Student: The target is a phage-related protein from Desulfotalea psychrophila: MMGMKWKISFYSEKVEKRTLAFSAGILANFIHIVDMMEDLGPSLGEPYTKAFGNGLFEIRARGKEGIGRSFFGTLKGREIIILHSFVKKSQKTPQKEIKVATKRLKKVK

The starting binder is a nanobody, numbered sequentially along its chain: QVQLQESGGGLVQAGGSLRLSCAASGTDFSKDVMGWYRQAPGKQREWVAGIAPDGRQLYADFVKGRFTISRDNAKNTVFLQMNSLKPEDTAVYYCNRILLFDLSQRGPWGKGTQVTVSS

Structure prediction before any mutation:
């Protein structure tokens, strides 16, 4: 069976820049996870991704510097769109980060 | 038109070293995260290493300090120094952009350069 590739993009240049601002270890893990998603799709599952419901997912990029978080959604035609990136400072994801990602997902659907 | 030309592969004994080069033309990659991928026969292409515009070096876990990525932006060229090579490193090695802003995919892949590591 031929591998079906997923297209991965950023919501905006600002989101891309925030993602590139991850420390080296976190960014390396983010790239690894994105590479797997291109081949395997968005539903990798823990420890790599977490589903939040209503079409919203999170990449969990772990490095020695901490954990980077990138919310993403999916669009028709096997497209994954990175909606919001941040570094988590506590175990609980702040509601404001979820709201940003949810609003952006609604705009692209 | 964008073209990528990989070189520097060859046959080497286990424990040996190779230096790969990737020359890009048709566009300026100096502001992109560039990187190396590899693909063994019958396997999926996998990410090996990347280098950010600011020079930060990024590696897959299996590299374990054996490879070093670098870039020369003036020559639009990316390098991969591979040391302590193992038979499982045998693959065709490709370079390309790793992360893209717009909804477009990476540009066309080059022909790659074959690395063969004998035991």
């Amino acid at each position: 069976m031929m591998g079906m590739k997923w297209k991965i993009s950023f919501y905006s240049e600002k989101v891309e820049k925030r993602t590139l601002a991850f420390s080296a270890g976190i960014l390396a893990n983010f790239i690894h996870i994105v590479d797997m998603m291109e081949d395997l799709g968005p539903s990798l599952g823990e420890p790599y991704t977490k589903a939040f419901g209503n079409g919203l997912f999170e990449i969990r990029a772990r490095g020695k510097e901490g954990i980077g978080r990138s919310f993403f959604g999916t669009l028709k035609g096997r497209e994954i769109i990175i909606l919001h990136s941040f570094v988590k400072k506590s175990q609980k994801t702040p509601q404001k980060e979820i709201k940003v990602a949810t609003k952006r997902l609604k705009k692209v659907k | 038109q964008v073209q990528l030309q990989e070189s520097g592969g060859g046959l080497v004994q286990a424990g040996g070293s190779l230096r790969l080069s990737c020359a890009a033309s048709g566009t300026d990659f100096s502001k992109d995260v560039m990187g190396w991928y590899r693909q063994a026969p019958g396997k999926q292409r996998e990410w090996v290493a990347g280098i950010a515009p600011d020079g930060r070096q990024l590696y897959a876990d299996f590299v374990k300090g054996r490879f070093t990525i670098s870039r020369d932006n003036a020559k639009n060229t990316v390098f991969l120094q591979m040391n302590s090579l193992k038979p499982e490193d045998t693959a065709v090695y490709y370079c390309n952009r790793i992360l893209l802003f717009d909804l477009s995919q990476r540009g066309p892949w080059g022909k790659g350069t074959q690395v063969t590591v004998s035991s």

How does it sit?

Tutor: Nothing here is measured in a lab; the structures and each substitution's effect are computed. Framework W47 lies against the target's helical A28, I31, H32 and D35, with a backbone hydrogen bond to D35, while binder Q44 meets target D39. In CDR2, R56 hydrogen-bonds to the backbone of target L20 and F22, and L58 covers target A24, L27 and A28. CDR3 reaches across nonpolar helical residues to a target strand.

Student: Step one changes binder I to L at position 98, L to M at position 99 and F to N at position 101. What happens?

Tutor: I98 touches target I31, and L99 touches target L20, L27, F30 and I31. F101 rests on target F10 and S12, pairing backbones with F10. Predicted affinity falls. No reliable pose emerges, so lost nonpolar packing is only a possible explanation.

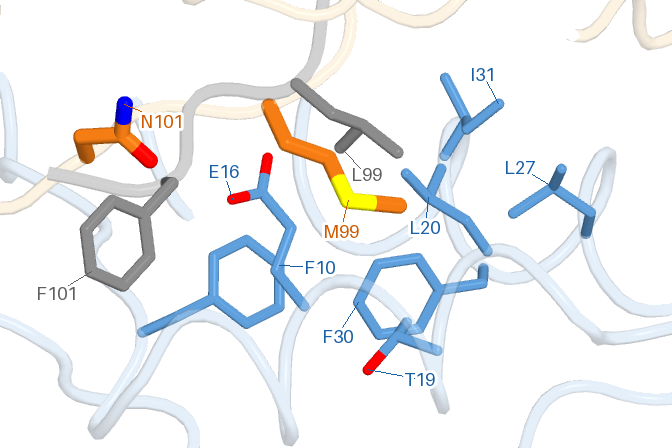
L to M at position 99 and F to N at position 101 near target F10, L20 and I31, with old side chains gray, new ones orange and target residues blue. These views use one predicted model apiece and draw its polar contacts as dashes; the description keeps to bonds found in a majority of the models.

Student: What about L to P at position 100, F to S at position 101 and Q to E at position 105?

Tutor: L100 grazes target F10 and E16, F101 has that backbone pairing, and Q105 has no lasting contact. The set is computed to be strongly unfavorable. Its placement is uncertain, though proline may distort CDR3.

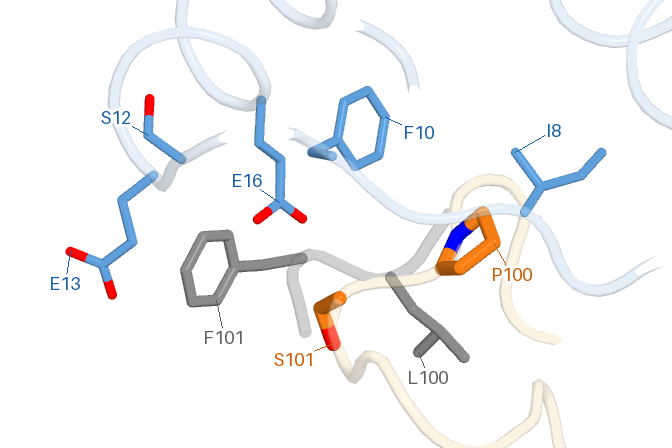
L to P at position 100 and F to S at position 101 near target F10, S12 and E16.

Student: And L to K at position 58, L to R at position 100 and R to L at position 106?

Tutor: L58 covers the target helix, L100 brushes target F10, and R106 forms a salt bridge with target E38. Predicted affinity falls, with no dependable pose. Putting charge on a nonpolar patch and removing the bridge could both contribute.

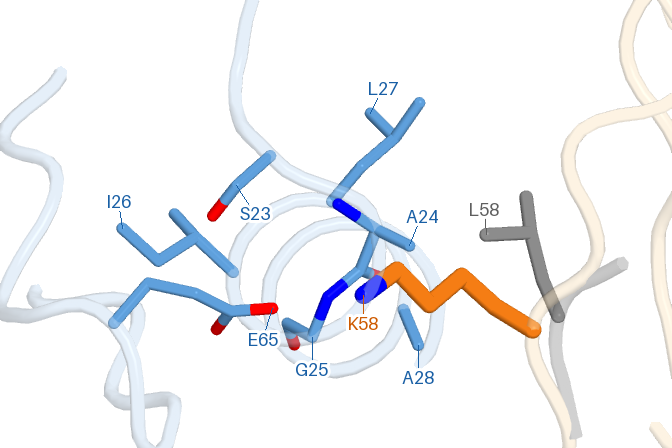
L to K at position 58, overlaid on the earlier pose near target A24, L27 and A28.

Student: What does L to V at position 58 do alone?

Tutor: Replacing the leucine over target A24, L27 and A28 is computed to be unfavorable here. The new contacts are unresolved, leaving the cause open.

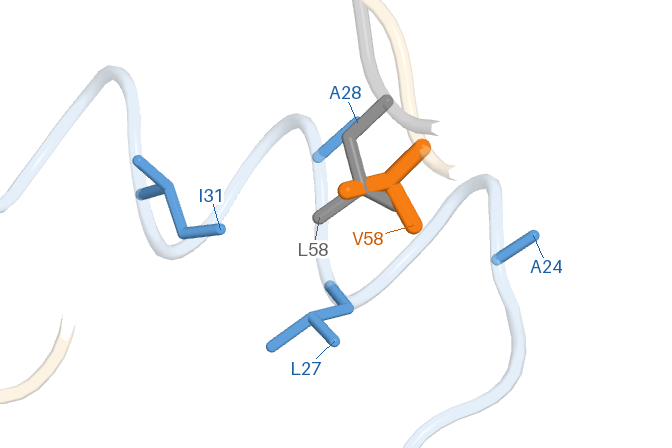
L to V at position 58 beside target A24, L27 and A28.

Student: And Q to T at position 57?

Tutor: Q57, in CDR2, has no steady partner on the target. Yet predicted affinity falls sharply and the pose becomes uncertain. The contacts do not explain this, and the starting design stays.

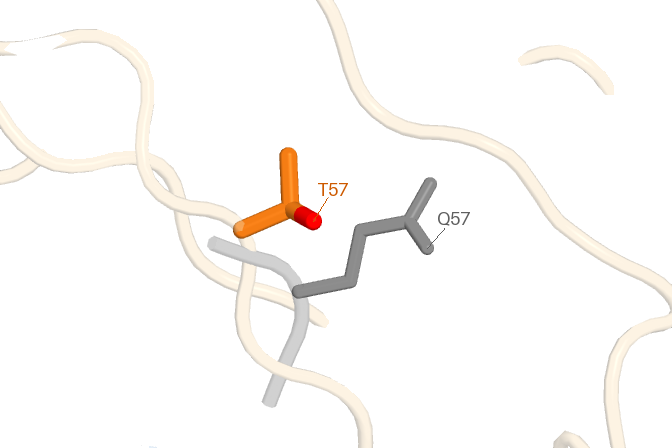
Q to T at position 57, with no target residue near enough to draw.

Student: How about A to L at position 52?

Tutor: A52, also in CDR2, makes no consistent contact. Predicted affinity rises, making this the best design so far. L52 packs against target L27, probably because the longer side chain reaches nonpolar surface that alanine cannot.

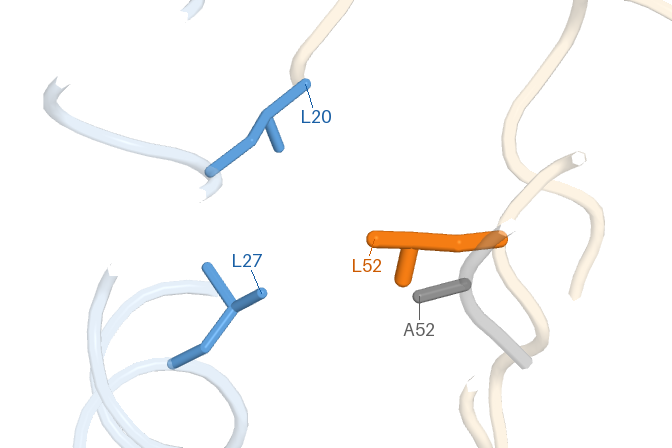
A to L at position 52 near target L20 and L27.

Student: Keeping L52, what about L to V at position 58, L to Y at position 100 and F to L at position 101?

Tutor: In this design, L58 touches target A24 and L27, L100 rests on target F10, and F101 only skims the strand. The combination is computed to be unfavorable. V58 meets target L27 and A28, Y100 hydrogen-bonds to target E38, and L101 meets target E16. Binder R45 also approaches target K5, and their like charges may offset the new bond.

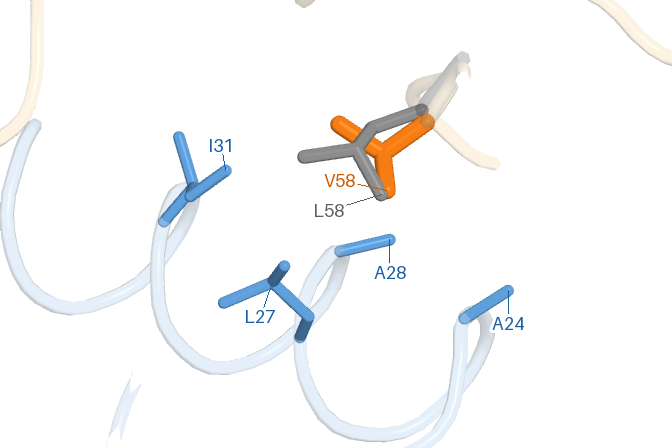
L to V at position 58 near target A24, L27, A28 and I31.

Student: This step combines L to V at position 58, L to F at position 99 and D to I at position 102. How does it fare?

Tutor: L58 touches target A24 and L27, L99 now lacks a steady contact, and D102 grazes target I8. Predicted affinity rises, and all three substitutions carry forward. F99 nestles among target F10, L20, F30 and I31, V58 covers target A24, L27 and A28, and I102 brushes target S9. The ring plausibly suits that hydrophobic cluster, although its contribution is not isolated.

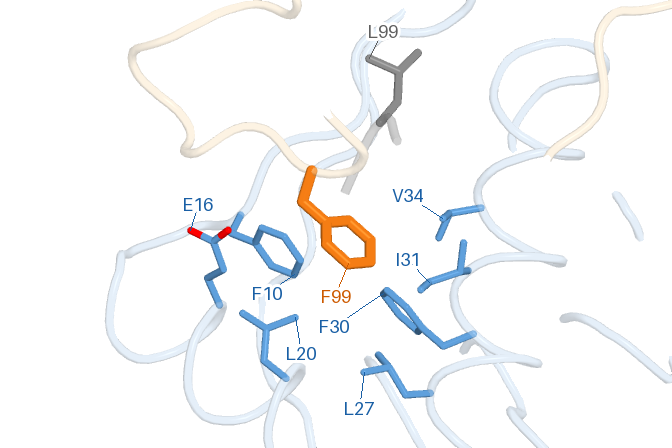
L to F at position 99 among target F10, L20, F30 and I31.

Student: What about R to P at position 56, L to F at position 100 and S to I at position 104?

Tutor: R56 bonds to the target backbone at L20 and F22, L100 skims the strand, and S104 grazes target K7. Predicted affinity falls. P56 and I104 hold no contact, and F100 touches only lightly, so perhaps nothing compensates for the lost hydrogen bonds.

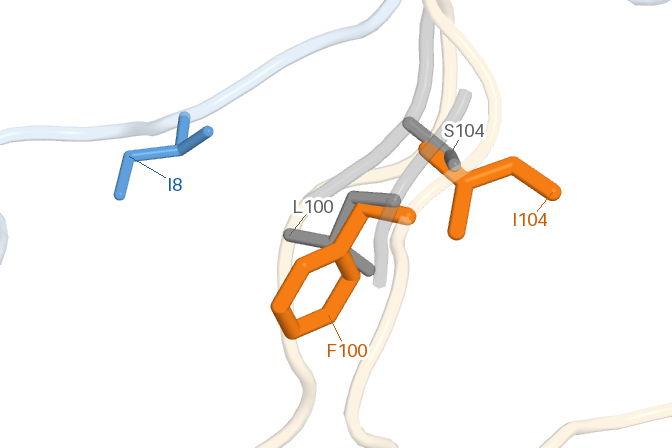
L to F at position 100 and S to I at position 104, with target I8.

Student: And I to V at position 98?

Tutor: I98 sits on target I31. Predicted affinity is about unchanged, so the substitution is not kept. Valine still reaches I31, suggesting the extra carbon is dispensable, and binder L100 gains contact with target K7.

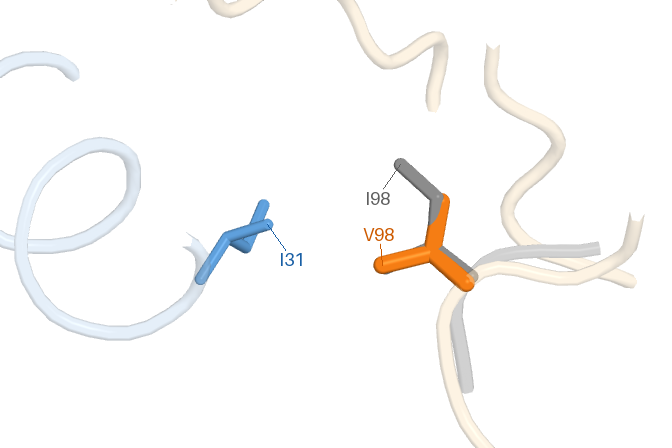
I to V at position 98 beside target I31.

Student: What comes of L to Y at position 52, R to Q at position 56 and V to A at position 58?

Tutor: L52 and V58 share target L27, while R56 bonds to the target backbone nearby. This is computed to be highly unfavorable. No pose is trustworthy; tyrosine might crowd the helix while the shorter replacements lose their reach.

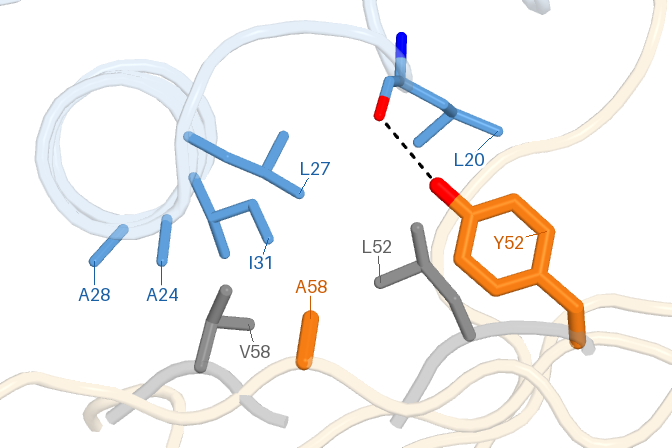
L to Y at position 52 and V to A at position 58 near target A24, L27 and A28.

Student: And R to V at position 56, Y to L at position 59 and F to M at position 99?

Tutor: R56 has its hydrogen bonds, Y59 grazes target A28, and F99 occupies the hydrophobic cluster. Predicted affinity holds roughly level, and the best design so far stays. Only light contacts remain: V56 with target A24, L59 with target A28, and M99 with target I8 and E38. These do not explain the tolerance, but neither R56 nor F99 appears indispensable.

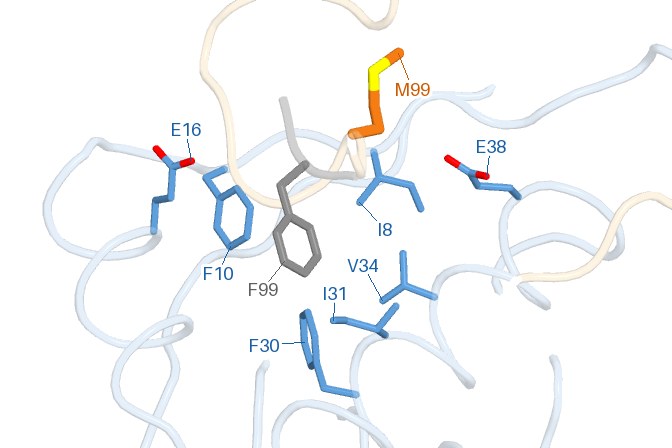
F to M at position 99 near target I8, F10, F30 and E38.

Student: How about I to V at position 98, L to A at position 100 and F to S at position 101?

Tutor: I98 touches target I31, L100 skims the strand, and F101 now lies on target S12 and E13. The step is computed to be favorable, and all three are kept. V98 retains target I31, A100 brushes target I8 and F10, and S101 grazes target E16. Shedding bulky nonpolar groups near polar surface may help, since V98 alone changes little.

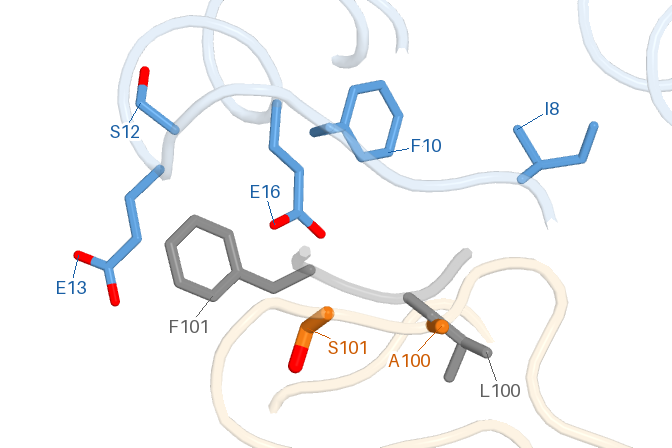
L to A at position 100 and F to S at position 101 near target F10, S12, E13 and E16.

Student: What about K to D at position 31, V to L at position 33 and Q to T at position 57?

Tutor: Of these binder residues, only V33 in CDR1 has a steady contact, with target L20. Predicted affinity barely moves, and none is kept. Binder D31 stays clear, L33 grazes target L20 and I31, and T57 brushes target A24. Threonine's earlier penalty apparently depends on the surrounding sequence.

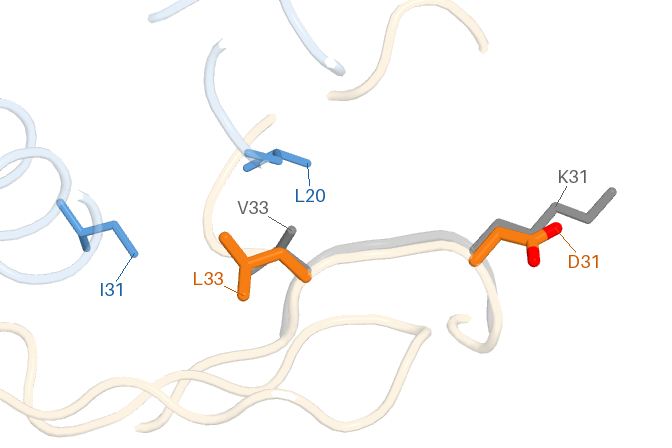
V to L at position 33 and K to D at position 31, with target L20 and I31.

Student: And V to R at position 98, F to W at position 99 and R to K at position 106?

Tutor: V98 and F99 cover the cluster around target I31, and R106 pairs with target E38. Predicted affinity falls steeply, without a credible pose. Burying a charge or a larger ring could be costly there.

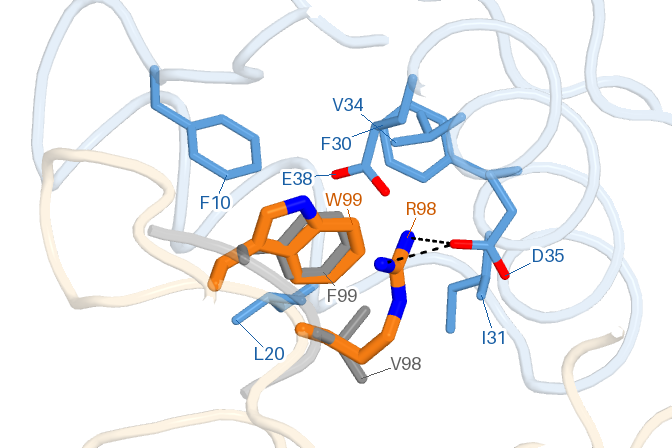
V to R at position 98 and F to W at position 99 near target F10, F30 and I31.

Student: What about F to G at position 99, A to Y at position 100 and I to L at position 102?

Tutor: F99 fills the cluster, A100 skims the strand, and I102 now rests on target S12. The set is computed to be very unfavorable. G99 only grazes target I8, although Y100 packs against target I8, F10, F30 and V34, and L102 against target F10 and S12. Glycine may loosen the loop in a way the neighboring contacts cannot repair.

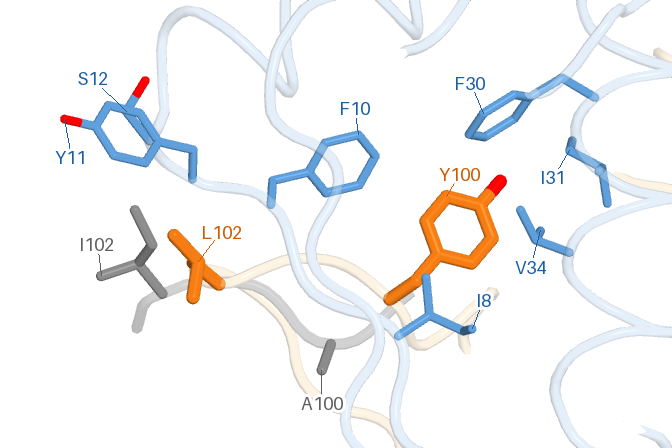
A to Y at position 100 and I to L at position 102 near target I8, F10, S12 and F30.

Student: And L to F at position 52, F to D at position 99 and R to G at position 106?

Tutor: L52 touches target L27, F99 the cluster, and R106 target E38. Predicted affinity falls a long way. The placement is unclear, but a carboxylate facing nonpolar surface and a missing salt bridge are plausible causes.

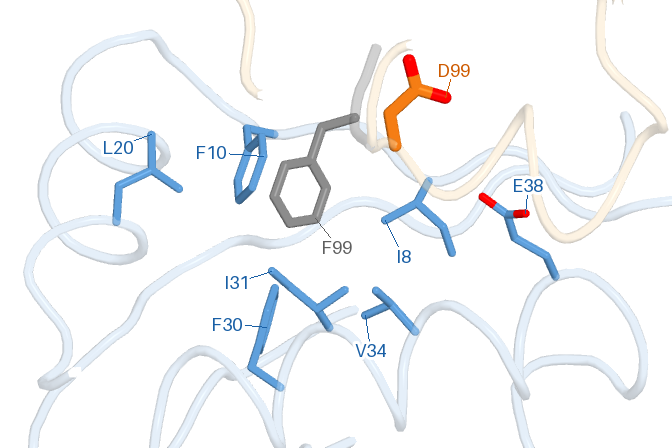
F to D at position 99, overlaid on the earlier pose near target F10, L20, F30 and I31.

Student: Which design is best overall?

Tutor: The one from step thirteen, carrying L52, V58, V98, F99, A100, S101 and I102: QVQLQESGGGLVQAGGSLRLSCAASGTDFSKDVMGWYRQAPGKQREWVAGILPDGRQVYADFVKGRFTISRDNAKNTVFLQMNSLKPEDTAVYYCNRVFASILSQRGPWGKGTQVTVSS

Its predicted affinity is far above the starting design's, and its interface is modelled with confidence.

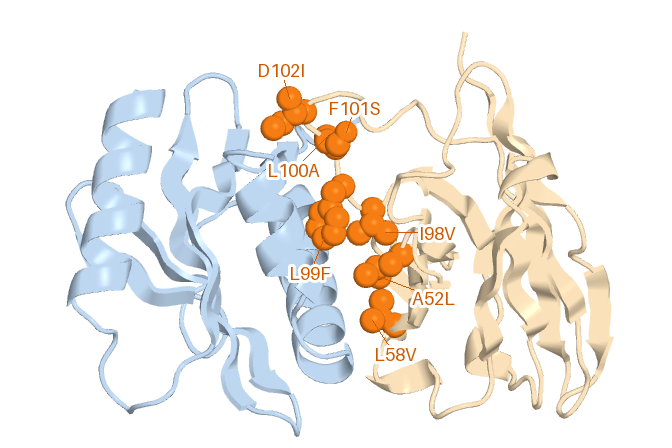
The whole final complex, with the target pale blue, the binder pale orange and substituted side chains as orange spheres.

Student: So what does this target want from a binder?

Tutor: The predictions favor nonpolar coverage of its helical face: binder L52 on target L27, V58 over target A24, L27 and A28, valine or isoleucine at position 98 on target I31, and F99 among target F10, L20, F30 and I31. Only L52 shows a benefit alone; V58 is unfavorable alone in the starting design, and methionine at 99 is tolerated in one combination.

Around that core, binder V33 meets target L20, I102 meets target S12, and the untested W47 lies along the helix. R106 supplies a salt bridge to target E38, while R56 supplies hydrogen bonds that seem replaceable. Small side chains are favored together at binder positions 100 and 101.

The predictions disfavor combinations that put charge at binder positions 58, 98 or 99, glycine at 99, aromatic rings at 52 or proline in these loops, or that replace R106, although none of those effects is isolated.